Interviewer: The target is the mRNA interferase YafQ from Carnobacterium: MLKLRKTSLFKKQYKKMISSGRYKEENFVEILKKLVNQEPLDEKHNDHSLVGQKRPVRELHINPDWLLIYLIDDKQLILTVVQTGTHSDLFGHKQQF

The starting binder is a nanobody, numbered sequentially along its chain: DVQLVESGGGLVQPGGSLRLSCAASGRTSLIDYLGWFRQAPGKAREFVVAIDLLGRTVDAVSLEGRFTISRDNAKNTVYLQINSLRPEDTAVYYCASFDDFYYGSGVRESDADYWGQGTLVTVSS

A model of the two together, with the target as the first chain:
């Protein structure tokens, strides 16, 4: 079971997403449980590595337009949730995570 | 802003049990910690226990398993089960909400962003 770390930026972005009323926290919690237990995710979440990044970050879809950027350190057994938002929020101006 | 409302305090005999509740409302989020502090007469407010969105707990070392926290995410409510009550557990118990805390120094009163009004637990001699 991985230790969970949340970045300051993730916390700000997450609270913004939830405040819109369009996204359910339960959907994030379900994904997070699977990630910390290193369980396979359903294919609909489209979990994959992002290329061209300085860190081995991964992206998945919590819901169709709710993305999670995360990182697993297998040596320290730490799951870091790095950023979250819509596709436009995360990829409109930002190239590195 | 966040409102925290405690309930369940009262008078109990030594060796008894109590279950405290804290309902959170307002601009709450599951990613915040919810937890409990207590303040005995004439003493500083001290950390008891906290819980995260996954149900993982951070306990004060001195309380060694007599205090159990649980969280109902759907109701945005935490519960504190206090077993084997002792006279030294007499205190006002405060619910608190905090964004994060520094692991190396433990959870401190200054880490809390929001507080409830407290609920009194009295363990009779």
């Amino acid at each position: 079971m991985l230790k969970l770390r949340k970045t300051s930026l993730f916390k700000k972005q997450y609270k913004k997403m939830i405040s819109s009323g369009r996204y359910k926290e339960e959907n994030f919690v379900e994904i997070l449980k699977k990630l910390v237990n290193q369980e396979p995710l359903d294919e609909k979440h489209n979990d994959h590595s992002l290329v061209g990044q300085k860190r081995p970050v991964r992206e998945l879809h919590i819901n169709p337009d709710w993305l999670l950027i995360y990182l697993i350190d297998d040596k320290q057994l730490i799951l870091t949730v790095v950023q979250t938002g819509t596709h436009s929020d995360l990829f409109g101006h930002k190239q590195q995570f | 802003d966040v409102q925290l409302v405690e309930s369940g305090g009262g008078l109990v005999q030594p060796g008894g049990s109590l279950r405290l509740s804290c309902a959170a409302s307002g601009r709450t989020s599951l990613i915040d910690y919810l937890g409990w502090f207590r303040q005995a007469p004439g003493k500083a407010r001290e950390f008891v226990v906290a819980i995260d969105l996954l149900g993982r707990t951070v306990d004060a070392v001195s309380l060694e398993g007599r205090f159990t926290i649980s969280r109902d995410n759907a109701k945005n409510t935490v519960y504190l089960q206090i077993n084997s009550l002792r006279p030294e557990d007499t205190a006002v118990y405060y619910c608190a909400s905090f964004d994060d805390f520094y692991y190396g120094s433990g959870v401190r009163e200054s880490d809390a962003d929001y507080w409830g009004q407290g609920t009194l637990v009295t363990v009779s001699s």

Designer: No experiments stand behind these structures or binding outcomes; all are predictions.

Interviewer: The first step changes the binder's aspartate 32 to glycine. This CDR1 aspartate forms a salt bridge with the target's Lys15. Would the substitution likely compromise the binder's hold?

Designer: Yes, the predicted hold weakens. No reliable bound structure emerges, so I can only infer a cause: glycine removes the charge pair and may loosen the loop.

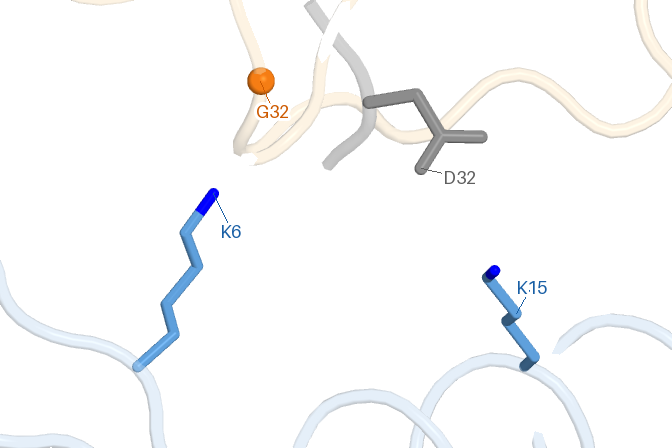
Aspartate 32 to glycine, with the old side chain in gray, the new residue in orange, and the target's Lys6 and Lys15 in blue. Throughout, dashed lines are the polar contacts of just the one model drawn; a bond that most other predictions lack is treated as absent in the text.

Interviewer: Next come leucine 54 to valine in CDR2 and aspartate 99 to glutamine in CDR3. The leucine rests against the target's Leu32, Lys33 and Val36, and the aspartate pairs with its Lys11 and Lys15. Which way does binding move?

Designer: Downward in the prediction, with the binder's placement uncertain. Shorter hydrophobic reach or the lost charge could each be responsible.

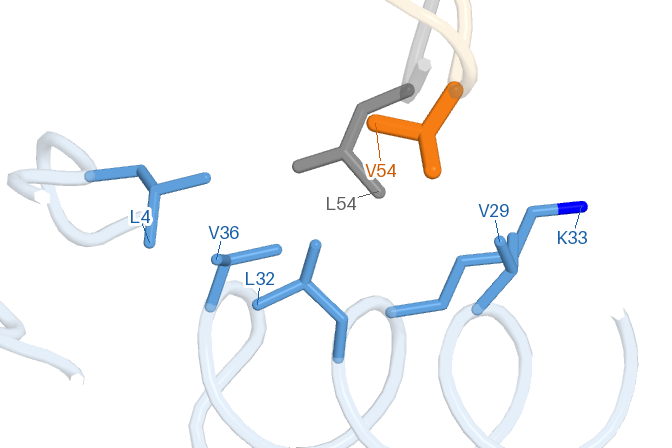
Leucine 54 to valine, near the target's Leu32, Lys33 and Val36.

Interviewer: Take aspartate 99 to serine with aspartate 100 to tyrosine. Both aspartates pair with the target's Lys11, and the first also with Lys15. True or false: this variant binds less tightly than the parent sequence, our best so far.

Designer: True, as computed. The new contacts are unresolved, but removing two negative charges beside those lysines probably costs attraction.

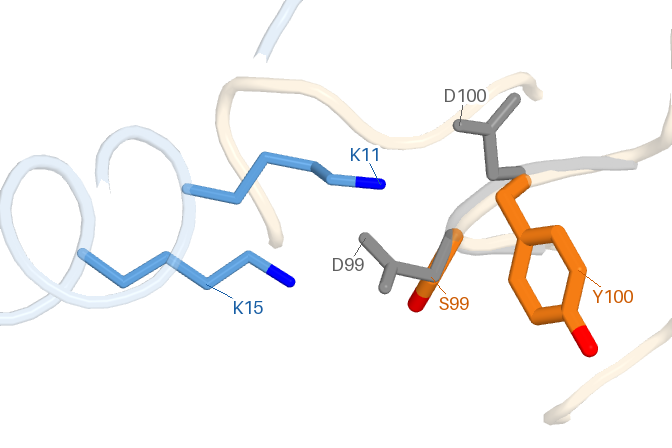
Aspartate 99 to serine and aspartate 100 to tyrosine, overlaid on the parent's pose by the target's Lys11 and Lys15.

Interviewer: Now aspartate 32 to proline with aspartate 99 to glutamate, changing both partners of the target's Lys15. True or false: this strengthens binding.

Designer: False; predicted binding gets weaker, and no dependable arrangement appears. Proline removes a charge and constrains the backbone, while glutamate lengthens a side chain. This step cannot separate their effects.

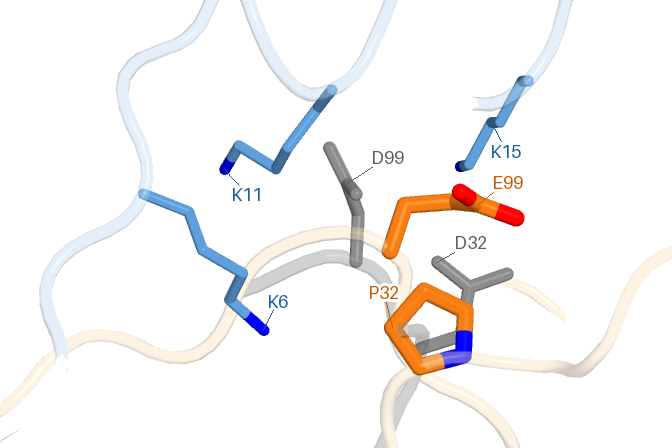
Aspartate 32 to proline and aspartate 99 to glutamate, overlaid on the parent's pose by the target's Lys6, Lys11 and Lys15.

Interviewer: The binder's Leu30, in CDR1, lies against the target's Glu25 and hydrogen-bonds to it through the backbone. Would leucine 30 to glycine compromise the hold?

Designer: Yes, that is the expectation, though the bound geometry is unclear. Glycine could keep a backbone bond, so lost packing or extra flexibility seems the likelier cause.

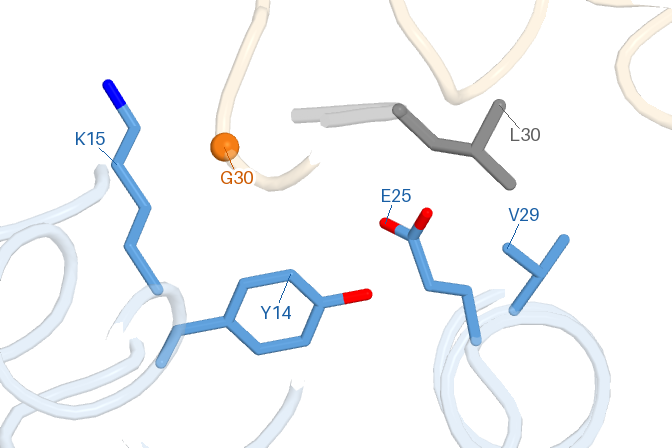
Leucine 30 to glycine, overlaid on the parent's pose near the target's Glu25 and Val29.

Interviewer: Aspartate 32 to asparagine revisits the salt bridge to the target's Lys15. In which direction does binding change?

Designer: Downward: modelled binding deteriorates, without a trustworthy structure. Asparagine is similar in size but neutral, so together with the glycine result this suggests the charge matters.

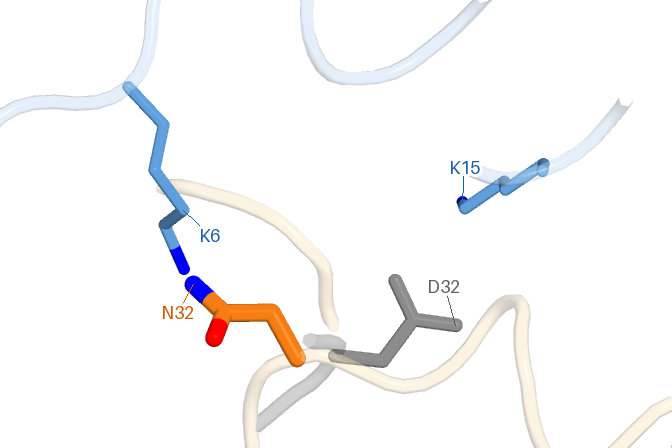
Aspartate 32 to asparagine, overlaid on the parent's pose by the target's Lys6 and Lys15.

Interviewer: The binder's Arg56, in CDR2, touches the target's Met1 and hydrogen-bonds to its Leu2 backbone. True or false: arginine 56 to leucine binds less tightly than the parent sequence.

Designer: True, it is predicted to bind less tightly. Where leucine settles is uncertain, but its side chain cannot donate that hydrogen bond, which may explain the loss.

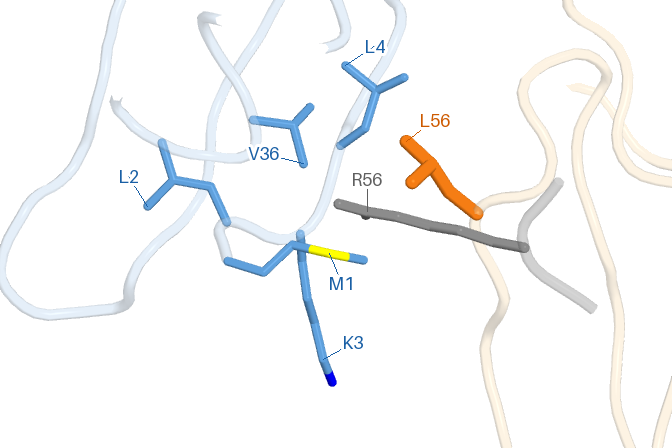
Arginine 56 to leucine, beside the target's Met1, Leu2 and Lys3.

Interviewer: Aspartate 99 to asparagine alters only the residue bridging the target's Lys11 and Lys15. True or false: it strengthens binding.

Designer: False; computed binding weakens, and the complex is poorly defined. A neutral amide cannot form salt bridges, so these lysines probably favor an acid here.

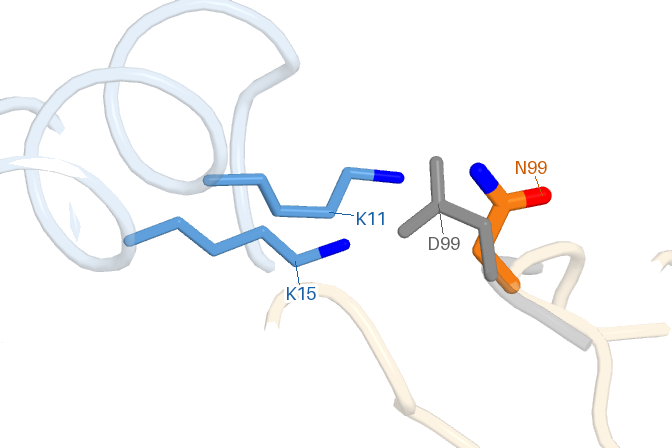
Aspartate 99 to asparagine, overlaid on the parent's pose by the target's Lys11 and Lys15.

Interviewer: The binder's Ser29, in CDR1, contacts the target's Lys15 and hydrogen-bonds to its Glu25. Would serine 29 to aspartate loosen the hold?

Designer: Yes, a looser hold is predicted. There are no reliable contacts to inspect, but aspartate plausibly replaces the hydrogen bond with repulsion from that glutamate.

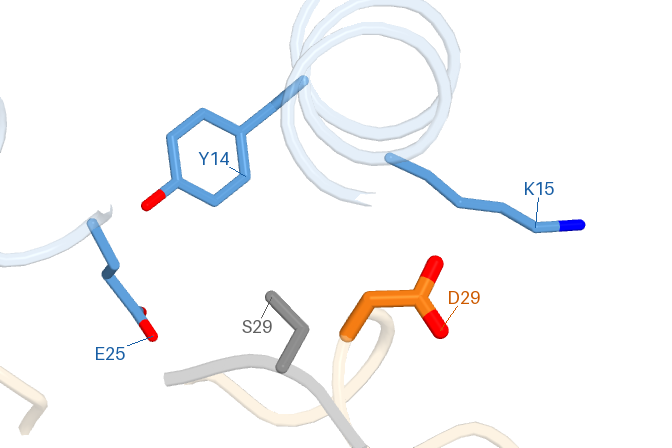
Serine 29 to aspartate, near the target's Tyr14, Lys15 and Glu25.

Interviewer: The binder's Ile31, also in CDR1, nestles against the target's Lys11, Tyr14 and Phe28, with a backbone hydrogen bond to Lys6. Where does isoleucine 31 to serine take binding?

Designer: Downward, by prediction, with no settled placement. A small polar side chain probably leaves that aromatic patch poorly covered. The starting design remains the parent sequence.

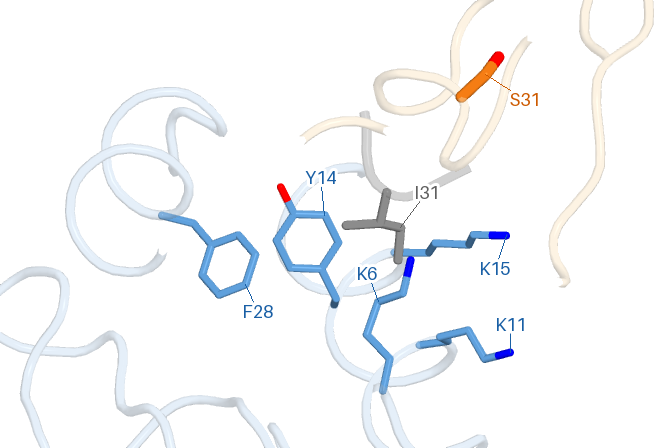
Isoleucine 31 to serine, overlaid on the parent's pose by the target's Lys11, Tyr14 and Phe28.

Interviewer: Next are threonine 28 to isoleucine in CDR1 and leucine 53 to valine in CDR2. The threonine has no lasting target contact; the leucine meets the target's Phe28 and Leu32. True or false: this variant binds less tightly.

Designer: False; it is predicted to bind more tightly, and both substitutions enter the parent sequence. The binder's Ile28 still makes no consistent contact, while Val53 sits against the target's Val29. The smaller side chain may fit that helix better, but neither substitution can be credited alone.

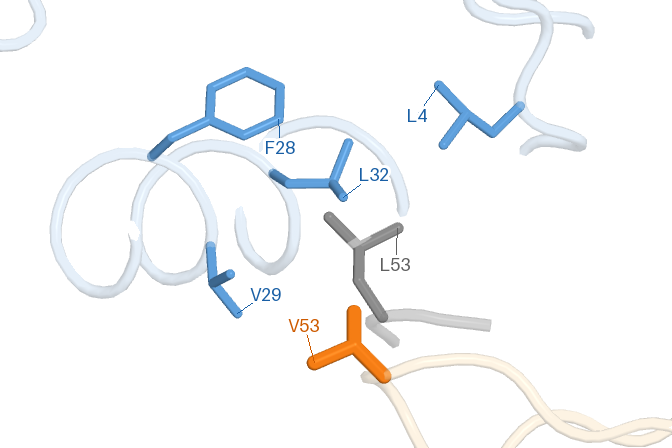
Leucine 53 to valine, near the target's Phe28, Val29 and Leu32.

Interviewer: In this parent, Ile31 touches the target's Tyr14 and Phe28 and keeps its backbone bond to Lys6. True or false: isoleucine 31 to glutamate strengthens binding.

Designer: False; predicted binding gets far weaker, with no credible bound arrangement. Burying a charge against aromatic rings is probably costly. As with serine, the result suggests this position needs a hydrophobic side chain.

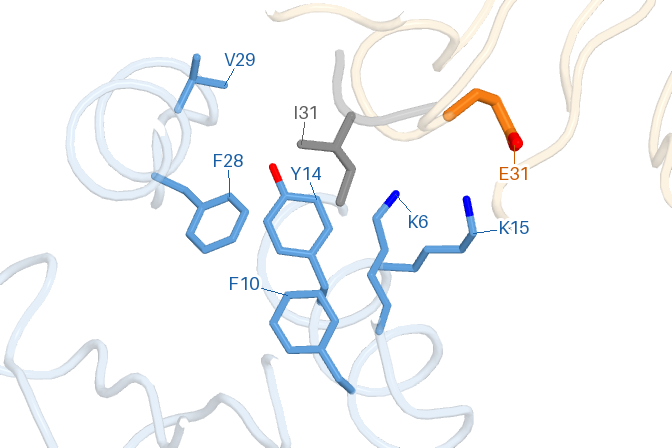
Isoleucine 31 to glutamate, overlaid on the parent's pose by the target's Lys6, Tyr14 and Phe28.

Interviewer: Consider leucine 30 to isoleucine with leucine 54 to methionine. The first leucine contacts the target's Glu25 and Glu26, the second its Leu32 and Lys33. Would the pair compromise the hold?

Designer: Yes, the modelled hold weakens. The binder's Ile30 keeps the backbone bond and packing with the target's Glu25, and trades Glu26 for Val29. The methionine keeps both contacts and adds the target's Val36. These contacts do not explain the decline.

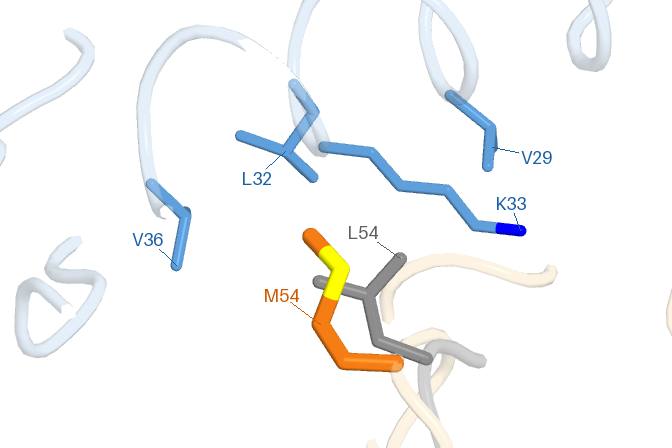
Leucine 54 to methionine, beside the target's Leu32, Lys33 and Val36.

Interviewer: Serine 29 to glycine replaces a hydrogen-bond partner of the target's Glu25. Which way does binding go?

Designer: Downward: expected binding deteriorates, and the binder's position is doubtful. Glycine offers nothing in place of the hydroxyl and may make CDR1 too mobile.

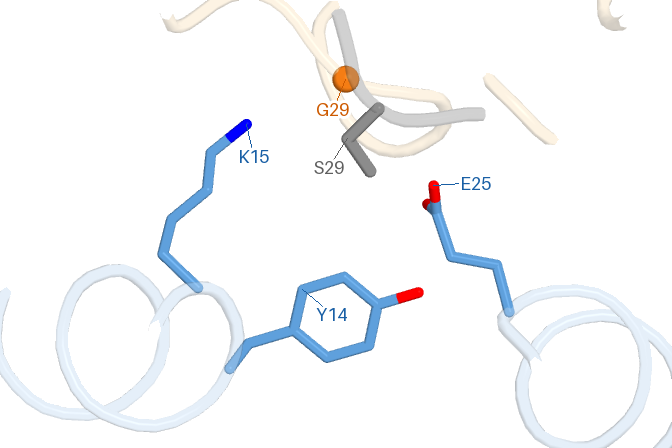
Serine 29 to glycine, near the target's Tyr14, Lys15 and Glu25.

Interviewer: Now leucine 30 to arginine with aspartate 100 to serine. The leucine lies along the target's Glu25 and Glu26, while the aspartate now only grazes its Lys6 and Lys11. True or false: this binds less tightly than the parent sequence.

Designer: True, far less tightly in the prediction, which yields no dependable structure. Both substitutions make the binder more positive, which may suit this lysine-rich face poorly, but their shares are unknown.

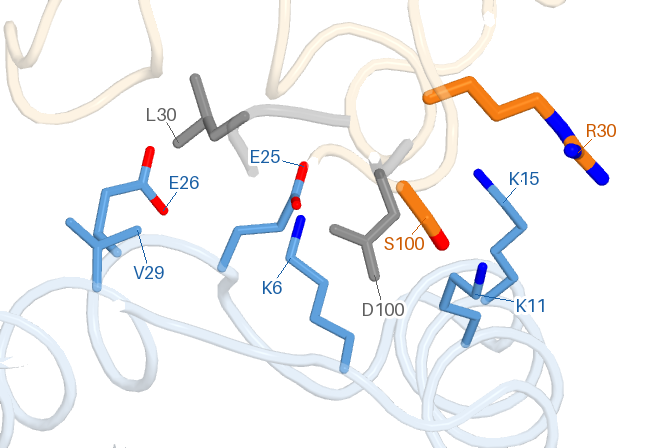
Leucine 30 to arginine and aspartate 100 to serine, overlaid on the parent's pose near the target's Lys6, Lys11, Glu25 and Glu26.

Interviewer: The binder's Asp99 now packs against and forms a salt bridge with the target's Lys11, and has a backbone hydrogen bond to Lys6. True or false: aspartate 99 to glutamate, alone, strengthens binding.

Designer: True, predicted binding improves, and this becomes the parent sequence. Glutamate keeps the backbone bond and the packing, but its salt bridge moves to the target's Lys15. The binder's Asp100 also gains a hydrogen bond to the target's Lys6 backbone. The extra length probably lets the acid lie along one lysine and reach the next. The earlier loss alongside proline may therefore reflect the proline, although the parent differed too.

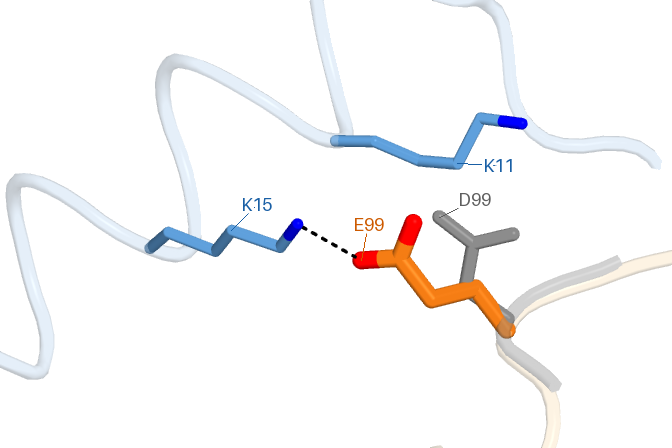
Aspartate 99 to glutamate, beside the target's Lys11 and Lys15.

Interviewer: The binder's Leu54 rests on the target's Leu32 and Lys33. Would leucine 54 to isoleucine compromise the hold?

Designer: Yes, and the predicted loss is large. Isoleucine keeps those contacts and adds the target's Val36, but CDR3 suffers. The binder's Glu99 stops packing against the target's Lys11, Asp100 loses its bond to the target's backbone, and Tyr103 leaves the target's Leu4. Branching nearer the backbone may shift how the whole binder sits.

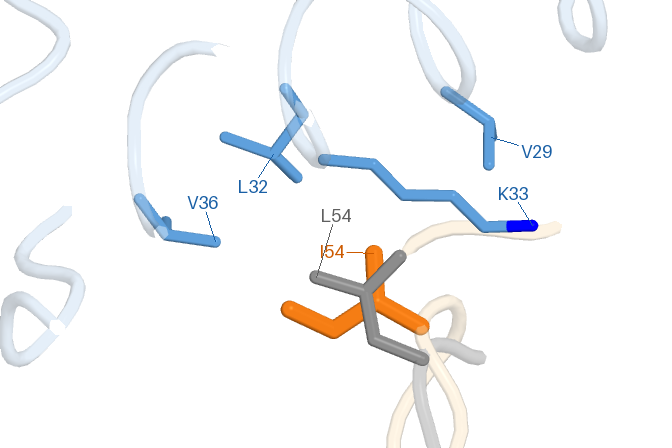
Leucine 54 to isoleucine, near the target's Leu32, Lys33 and Val36.

Interviewer: Arginine 56 to tyrosine replaces the residue holding the target's Met1 and Leu2 backbone. What is the direction of any change?

Designer: Steeply downward, as computed. Tyrosine leans on the target's Lys3 instead, and the binder's Leu54 picks up the target's Val36, while the same CDR3 contacts disappear. Given the leucine result too, arginine's reach and hydrogen bonding probably help seat the binder.

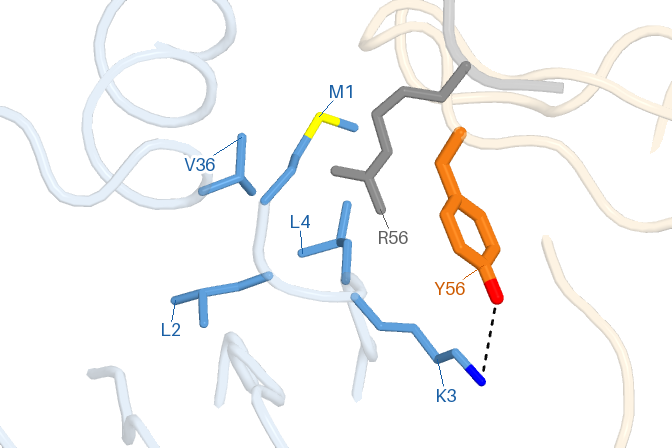
Arginine 56 to tyrosine, beside the target's Met1, Leu2 and Lys3.

Interviewer: Serine 29 to tyrosine again replaces the serine bonded to the target's Glu25. True or false: it strengthens binding.

Designer: True, modelled binding improves, and the substitution is kept. The hydrogen bond goes, but tyrosine spreads across the target's Tyr14, Lys15, Ile18 and Glu25. That broad packing probably more than repays the lost bond, something neither glycine nor aspartate could offer.

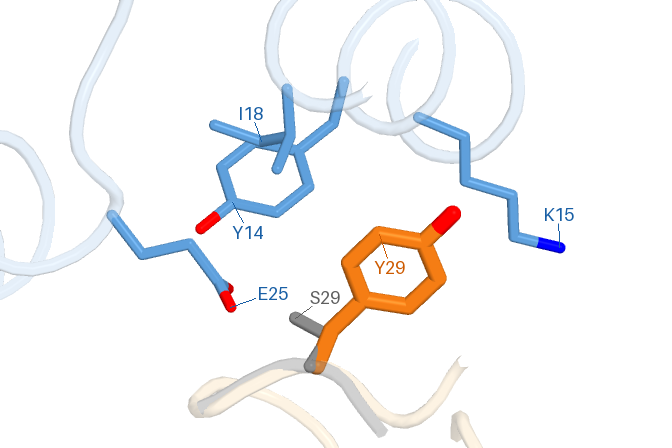
Serine 29 to tyrosine, with the target's Tyr14, Lys15, Ile18 and Glu25.

Interviewer: Which design is best overall?

Designer: The one combining threonine 28 to isoleucine, serine 29 to tyrosine, leucine 53 to valine and aspartate 99 to glutamate. It is predicted to bind far better than the start, with a confidently modelled interface: DVQLVESGGGLVQPGGSLRLSCAASGRIYLIDYLGWFRQAPGKAREFVVAIDVLGRTVDAVSLEGRFTISRDNAKNTVYLQINSLRPEDTAVYYCASFEDFYYGSGVRESDADYWGQGTLVTVSS

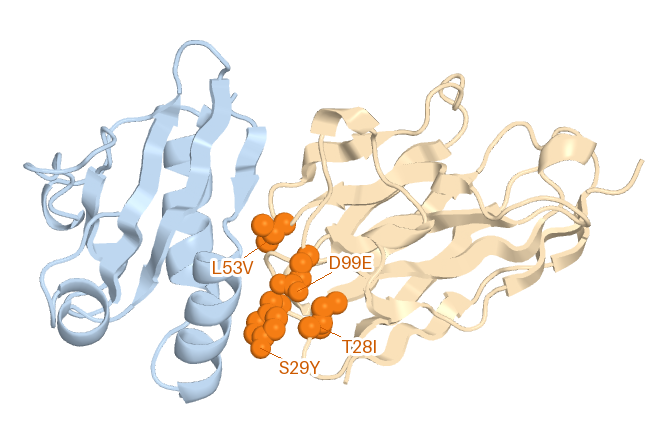
The final complex, with the target pale blue, the binder pale orange and side chains that differ from the start as orange spheres.

Interviewer: What does this target want from a binder?

Designer: The predictions favor hydrophobic packing along its helices, with a well-placed acid facing its lysines. In CDR1, that means a large aromatic at 29, leucine at 30 against the target's Glu25, Glu26 and Val29, and isoleucine at 31 against its Tyr14 and Phe28. The backbones of 30 and 31 add hydrogen bonds.

In CDR2, they favor leucine at 54 and arginine at 56, which holds the target's N-terminus. Valine suits 53, though it appears only alongside isoleucine at 28. In CDR3, glutamate at 99 spans the target's Lys11 and Lys15, while tyrosine at 103 lies against the target's Lys3 and Leu4 and bonds to the latter's backbone.

They disfavor glycine at 29, 30 or 32, an acid at 29, polar residues at 31, and neutralizing 32 or 99, at least in the starting design. Even a conservative swap at 54 calls for caution, because a contact gained locally can come with contacts lost in another loop.